# A minibinder against a Bacteroidota MORN repeat variant

The binder covered a patch of β-strands and adjoining loops on a MORN repeat variant from Bacteroidota, where aromatic and aliphatic side chains lay among polar ones.

Target sequence: MKSTLNIITLFILFSCKTSKVNMELTKINTKVEHFQNGNVKNVVNTDSLSGLRIGFWNEFYENGQLKESGNYKLDSYKQCCVTGLCYEFYSYKFGEWIYYHQNGKTKAKGTYKIGKKNRDTSCENGAEINFGFVTVKWKFYDEENNERHPNARDVTEIEKSSYITEWDLIKK

Starting binder, 74 residues: MDIKEQVNRIPPEPEAVVMLAASMSIINGRPFDEVLKEAVELAKQAVKDSKDLSEKDKKKFIKALDKIEKSVDQ

This is the structural model for those sequences.
Amino acid sequence: MKSTLNIITLFILFSCKTSKVNMELTKINTKVEHFQNGNVKNVVNTDSLSGLRIGFWNEFYENGQLKESGNYKLDSYKQCCVTGLCYEFYSYKFGEWIYYHQNGKTKAKGTYKIGKKNRDTSCENGAEINFGFVTVKWKFYDEENNERHPNARDVTEIEKSSYITEWDLIKK
Amino acid sequence: MDIKEQVNRIPPEPEAVVMLAASMSIINGRPFDEVLKEAVELAKQAVKDSKDLSEKDKKKFIKALDKIEKSVDQ
Repeated sequence: MKSTLNIITLFILFSCKTSKVNMELTKINTKVEHFQNGNVKNVVNTDSLSGLRIGFWNEFYENGQLKESGNYKLDSYKQCCVTGLCYEFYSYKFGEWIYYHQNGKTKAKGTYKIGKKNRDTSCENGAEINFGFVTVKWKFYDEENNERHPNARDVTEIEKSSYITEWDLIKK
Repeated sequence: MDIKEQVNRIPPEPEAVVMLAASMSIINGRPFDEVLKEAVELAKQAVKDSKDLSEKDKKKFIKALDKIEKSVDQ
């Protein structure tokens, strides 16, 4: 297959508006991970510098059915390093997301409301990060496609999954 | 997976269209160049129909998409 997406180099003048961070344009890698049975586990775009997810994300159940789909945005937060302030990357879910049951029917869908949350860091006061919140506009469904009210665990799971840090990549 | 549906969910940024096309090429088993051209055309139509973007921003986005499509043909 000659459609190798080893390196797609985009010169993104809009990213230069981040005045606090002198970020160079990053290269984006598209890769596929597989389950042991050979079925696709996820199709992911990653920022080559951080290895974090960016843009379109698709994850599948082992049976081949789509599990979740949506988009990630890359950002950074400050850390306290020996040499002074430094920055660490993270990505967060934004926009419309769809989650599915193993039978292919919709489990949950909605648009994350992006707010702020404090994260513990090496700095005494931590750092503020973007965080995706579930709103009343989110729709939840059972395995028979009947709309239902989410419980607190449903909401917590979706919100906890809404961001990932470089540390989370190492732990996983 | 339906490319048109997914194009309506991405931000109006040229790199988002490229990342969508890359993923959809893999998921649907289609050549990247073919999927990218389709995604670009769908994104242009979605932007033309947008009520949230200024005409200046629409024109800028469409121009960026044309450039990306041309660079892949090289």

The binder's second helix lay across target I28, T30, V32, V43, N45, F56 and F60, while its N-terminal segment reached target L66, F94, E96 and I98. All structures and changes in binding were computed, and no measurement confirmed them. Every mutation was made in the binder, on the best design so far, called the template.

## Variant 1

M1->F, P11->A and I26->W together scored far below the starting design. Binder M1 had rested on target F56 and L66, P11 on target F94, and I26 on target V32 and V43. No reliable pose emerged; tryptophan may have been too bulky for the site between the valines.

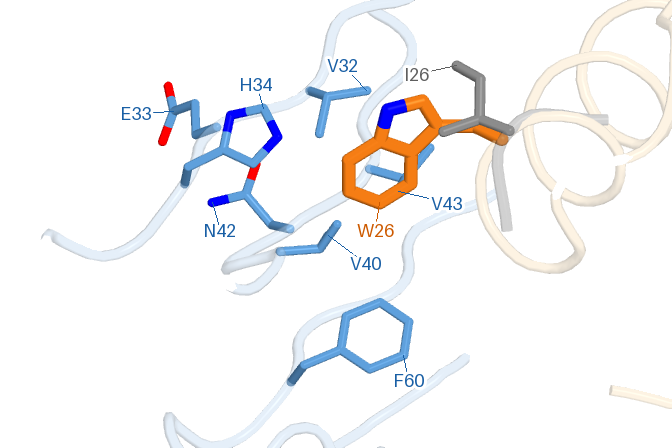
I26->W near target V32, V43 and F60, overlaid on the earlier pose, with the old side chain gray, the new one orange and target residues blue. In every panel, a dashed line is a polar contact in that particular model; only those that persist from model to model count as bonds in the text.

## Variant 2

With M19->G, L20->F and M24->L, all in helix 2, the design ranked better and became the template. Methionine 19 had packed against target I28, N45, I54 and G55, whereas glycine only grazed target T30 and N45. F20 kept the contact with target F56, and L24 made no steady one.

The pose shifted: binder E15 gained target I28, and binder Q6 left target F56. Removing the long methionine may have let the helix reseat, and F20 offered aromatic packing, but neither effect was isolated.

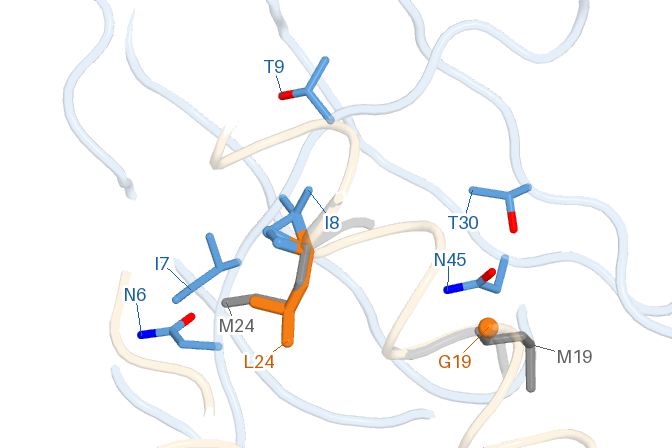
M19->G and M24->L near target T30 and N45, with the old binder overlaid on the new pose.

## Variant 3

Q6->L, S23->Y and N28->V were expected to reduce affinity sharply, and the placement became uncertain. Of the three binder residues, only S23 had steady contacts, hydrogen-bonding to target N45 and touching F56. Tyrosine probably could not fit where that small hydroxyl group had.

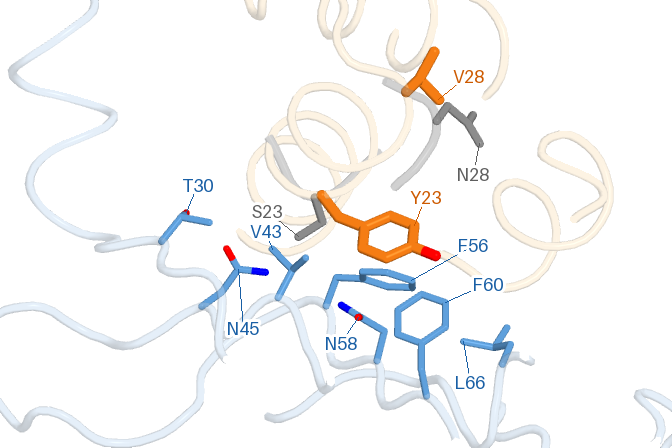
S23->Y and N28->V with target V43, N45, F56 and N58.

## Variant 4

The pair E15->D and A22->Y ranked far worse than the template, with no dependable pose. In helix 2, E15 had lain against target I28 and A22 against target T30. Aspartate had less reach, and tyrosine may have crowded the threonine.

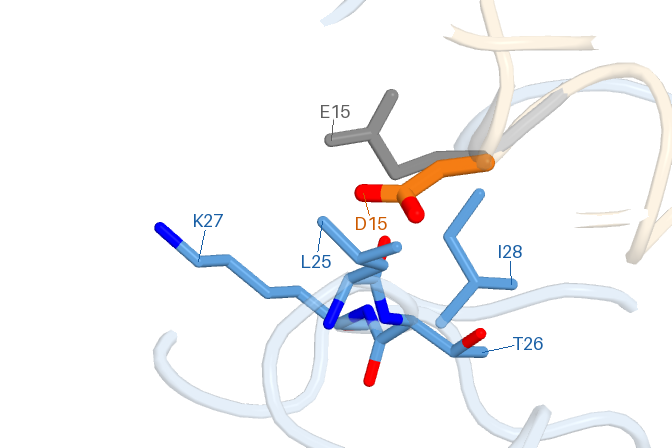
E15->D beside target K27 and I28, overlaid on the earlier pose.

## Variant 5

Combining E5->K, I26->E and Q74->G scored below the template and left the docking unresolved. Binder E5 had no steady partner, and Q74 only brushed target K20. The likelier cost came from putting a charge where I26 had covered target V32 and V43.

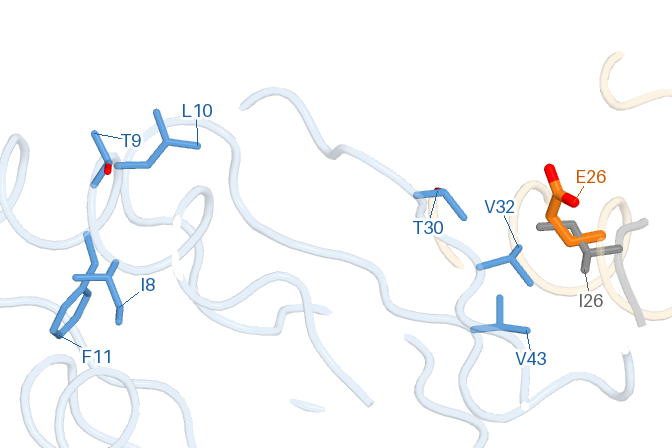
I26->E with target T30, V32 and V43.

## Variant 6

For M1->K with R9->N, a large drop in affinity was predicted, and no pose was trustworthy. Binder M1 had touched target L66. R9, in helix 1, had formed a salt bridge with target E96, packed along E96 and I98, and hydrogen-bonded to the backbone of target S69 and E96; its own backbone bonded to target N71. Asparagine, short and neutral, seemed unable to sustain that network.

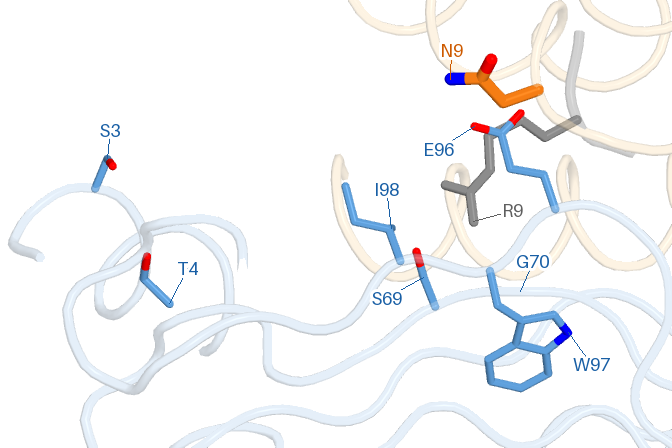
R9->N with target S69, E96 and I98.

## Variant 7

Q6->K and L24->Y ranked far worse. Neither binder position had held a steady target contact in the template, and the variant had no credible pose, so the contacts did not explain the loss.

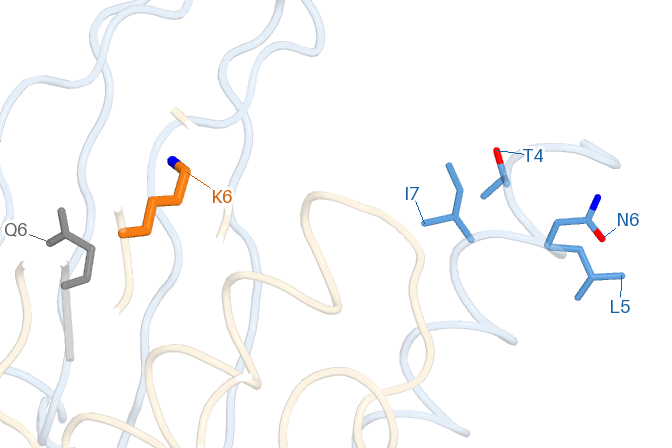
Q6->K near target T4, L5, N6 and I7.

## Variant 8

A design carrying M1->Y, S25->N and K67->R scored well below the template and could not be placed with confidence. Only binder M1 had a steady partner, target L66. A rigid ring may have suited that spot less than flexible methionine, consistent with variant 1.

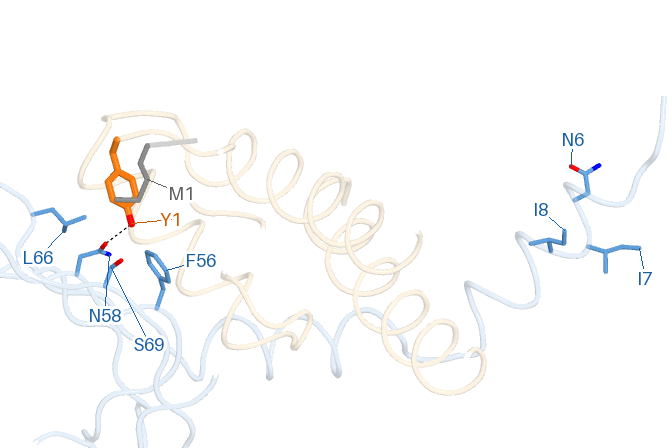
M1->Y with target F56, N58 and L66.

## Variant 9

I27->T plus F32->M was expected to reduce affinity greatly, and its binding mode was unclear. Binder I27 had packed on target V43, N58 and F60, a largely nonpolar site that smaller, polar threonine probably filled poorly. Binder F32, in helix 3, had only skimmed target T18 and V21, so any effect there may have involved the binder's fold.

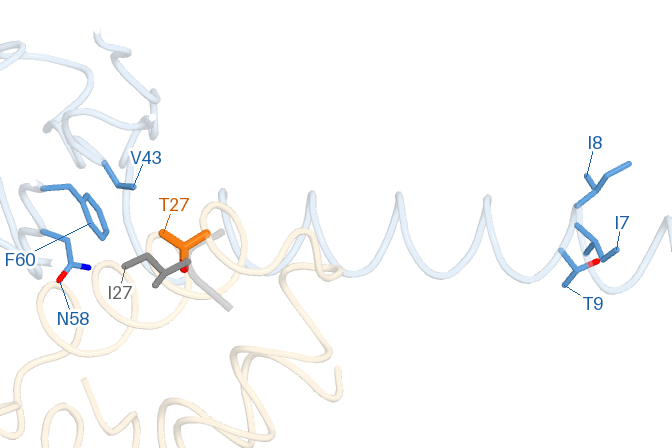
I27->T with target V43, N58 and F60.

## Variant 10

R9->Q and D52->E ranked worse, without a convincing pose. Binder D52 sat in a loop with no steady target contact. Glutamine at position 9 could still donate hydrogen bonds, but lacked the charge for the salt bridge to target E96, the more plausible cause.

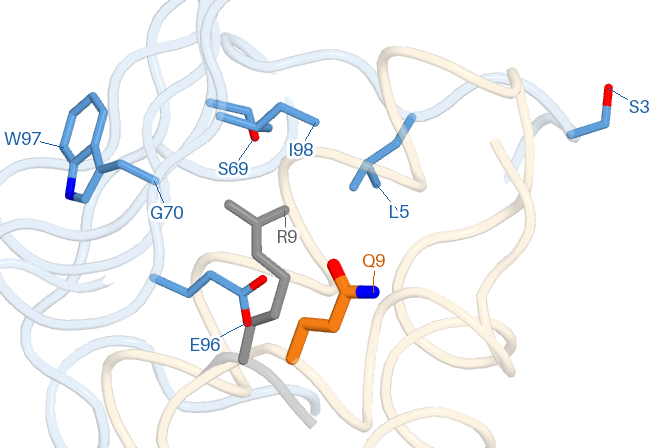
R9->Q with target S69, E96 and I98.

## Variant 11

Together, S23->P and I26->V scored far below the template, and the complex was poorly defined. Proline removed the hydroxyl that had bonded to target N45 and may have distorted helix 2. Valine offered target V32 and V43 one carbon less than isoleucine.

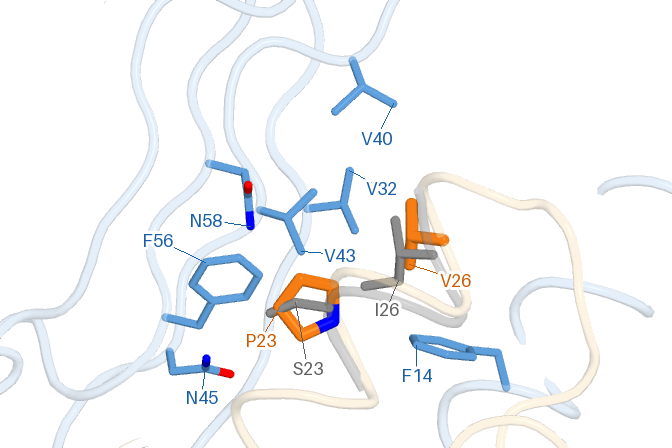
S23->P and I26->V with target V32, V43, N45 and F56.

## Variant 12

The combination of R9->Q, I27->M and D52->W ranked far worse and gave no reliable placement. It again removed the charge facing target E96, and also replaced the branched side chain on target V43, N58 and F60. The drop exceeded that of variant 10, but either I27->M or D52->W could have made the difference.

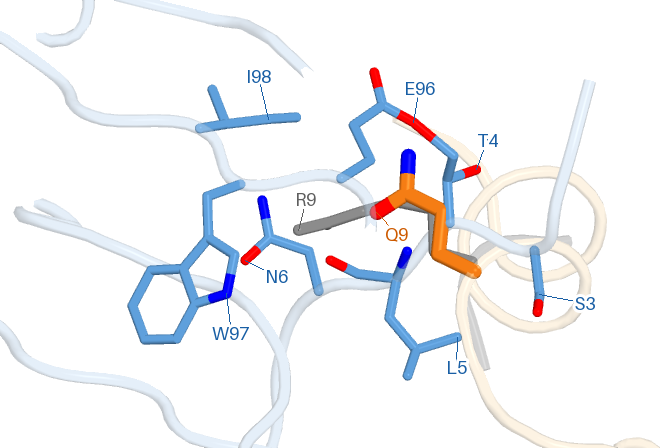
R9->Q near target E96, W97 and I98, overlaid on the earlier pose.

## Variant 13

A22->R with I26->A was predicted to reduce affinity heavily, leaving the pose in doubt. Arginine probably overfilled the space beside target T30, while alanine would have left target V32 and V43 largely uncovered.

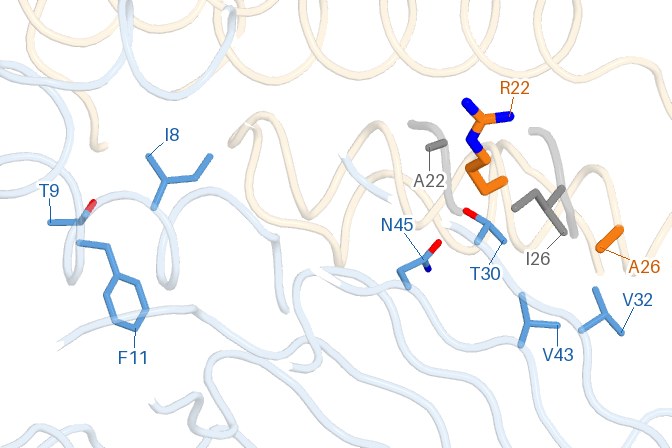
I26->A and A22->R with target T30, V32 and V43.

## Variant 14

A22->S and V72->L scored above the template and were carried forward. Serine kept alanine's packing on target T30 and added a hydrogen bond to it, and the pose shifted. Binder position 72, in helix 4, had no steady target contact before or after. The new bond was the likelier contributor: unlike tyrosine or arginine, serine offered a polar group with little added bulk.

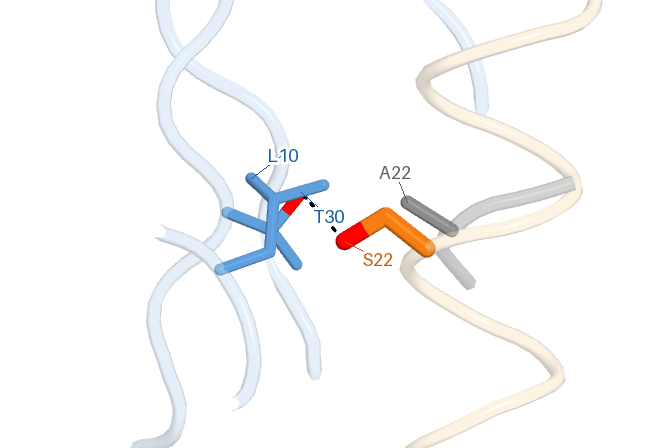
A22->S with target L10 and T30.

## Variant 15

R9->N, P14->I and S23->N ranked far worse than the new template, with no well-supported pose. Binder P14 had only glanced off target L25. The larger costs were probably the lost salt bridge to target E96 and the replacement of serine beside target N45 and F56, where even asparagine may have been too big.

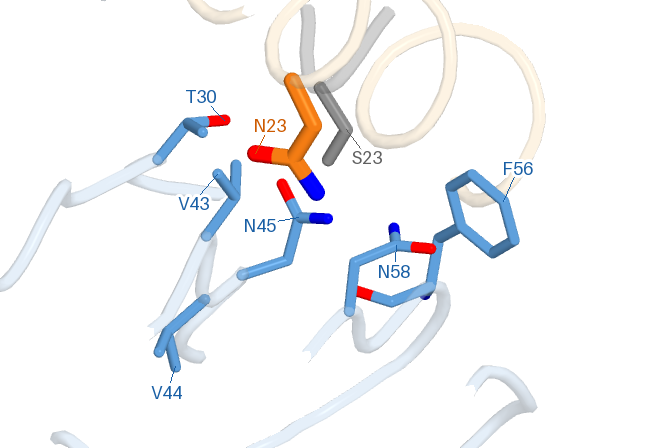
S23->N near target N45 and F56, overlaid on the earlier pose.

## Variant 16

A16->I and F61->L were expected to enhance affinity, and this variant became the template. In helix 2, alanine had scarcely reached target I28, but isoleucine packed on target I28, I54 and G55, surface once covered by binder M19. That nonpolar contact plausibly drove the gain, since binder position 61 made no steady contact with either side chain. Elsewhere, binder Q6 regained target F56, and binder I26 lost a contact with target T30.

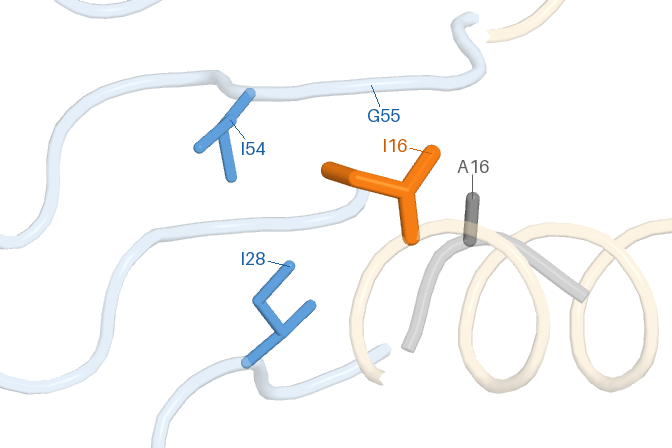
A16->I with target I28, I54 and G55.

## Variant 17

With I27->W, D33->S and S71->G, the design scored far below the template and its docking was uncertain. Only binder I27 had steady contacts, with target V43, N58 and F60, and tryptophan may have overfilled that site. Glycine could also have loosened helix 4.

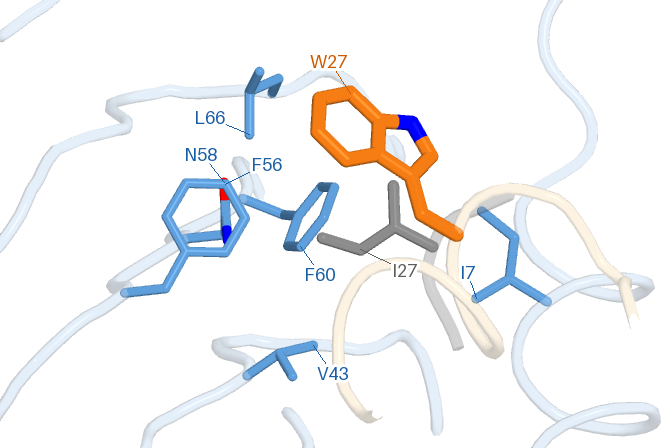
I27->W near target V43, N58 and F60, overlaid on the earlier pose.

## Variant 18

Q6->N, D57->E and S71->E ranked better and were kept. Binder N6 packed on target F56 as glutamine had, and binder M1 gained target N58. Positions 57 and 71 in helix 4 still had no steady partners. Glutamate might have stabilized that helix, but the contacts did not clearly account for the improvement.

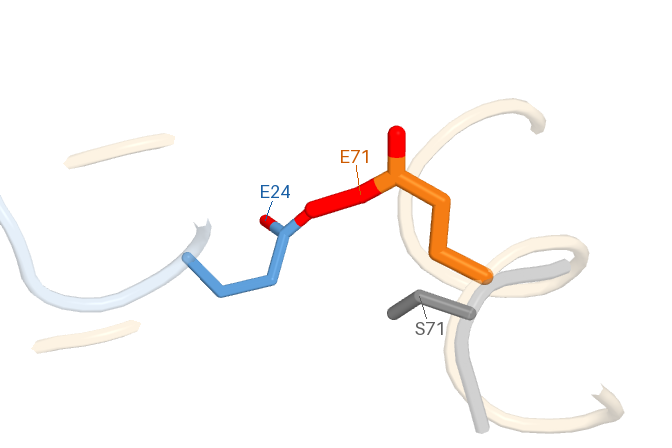
S71->E with target E24.

## The final design

Variant 18 was the best overall, ranking far better than the start with a confidently predicted interface. It combined the mutations of variants 2, 14, 16 and 18.

Final sequence: MDIKENVNRIPPEPEIVVGFASSLSIINGRPFDEVLKEAVELAKQAVKDSKDLSEKEKKKLIKALDKIEKELDQ

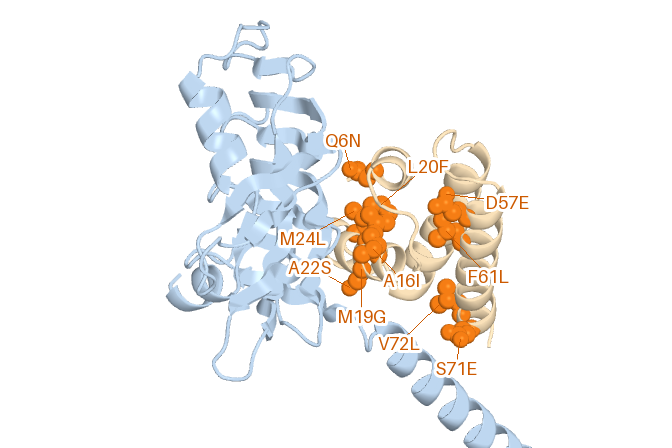
The whole final complex, with the target pale blue, the binder pale orange and side chains that differ from the start as orange spheres.

## What the predictions favored

Because mutations always came in groups, each preference was an inference. Binder helix 2 carried most of the interface. The predictions favored small residues where it passed target T30 and N45: G19, whose backbone bonded to N45 in the final model, S22 bonding to T30, and S23 bonding to N45. Around them, they favored nonpolar side chains on the binder: I16 on target I54 and G55, F20 and L24 on target F56, I26 on target V32 and V43, and I27 on target V43, N58 and F60. Binder E15 also packed on target I28.

Near the binder's N terminus, they favored arginine at 9 for the salt bridge to target E96, with M1 on target F56, N58 and L66, N6 on target F56, and P11 on target F94. They argued against bulk at binder positions 22 and 23, proline at 23, neutral amides at 9, and aromatic or charged residues at 1. Every variant that replaced isoleucine at 26 or 27 ranked worse, which suggested that shape mattered there as well as hydrophobicity.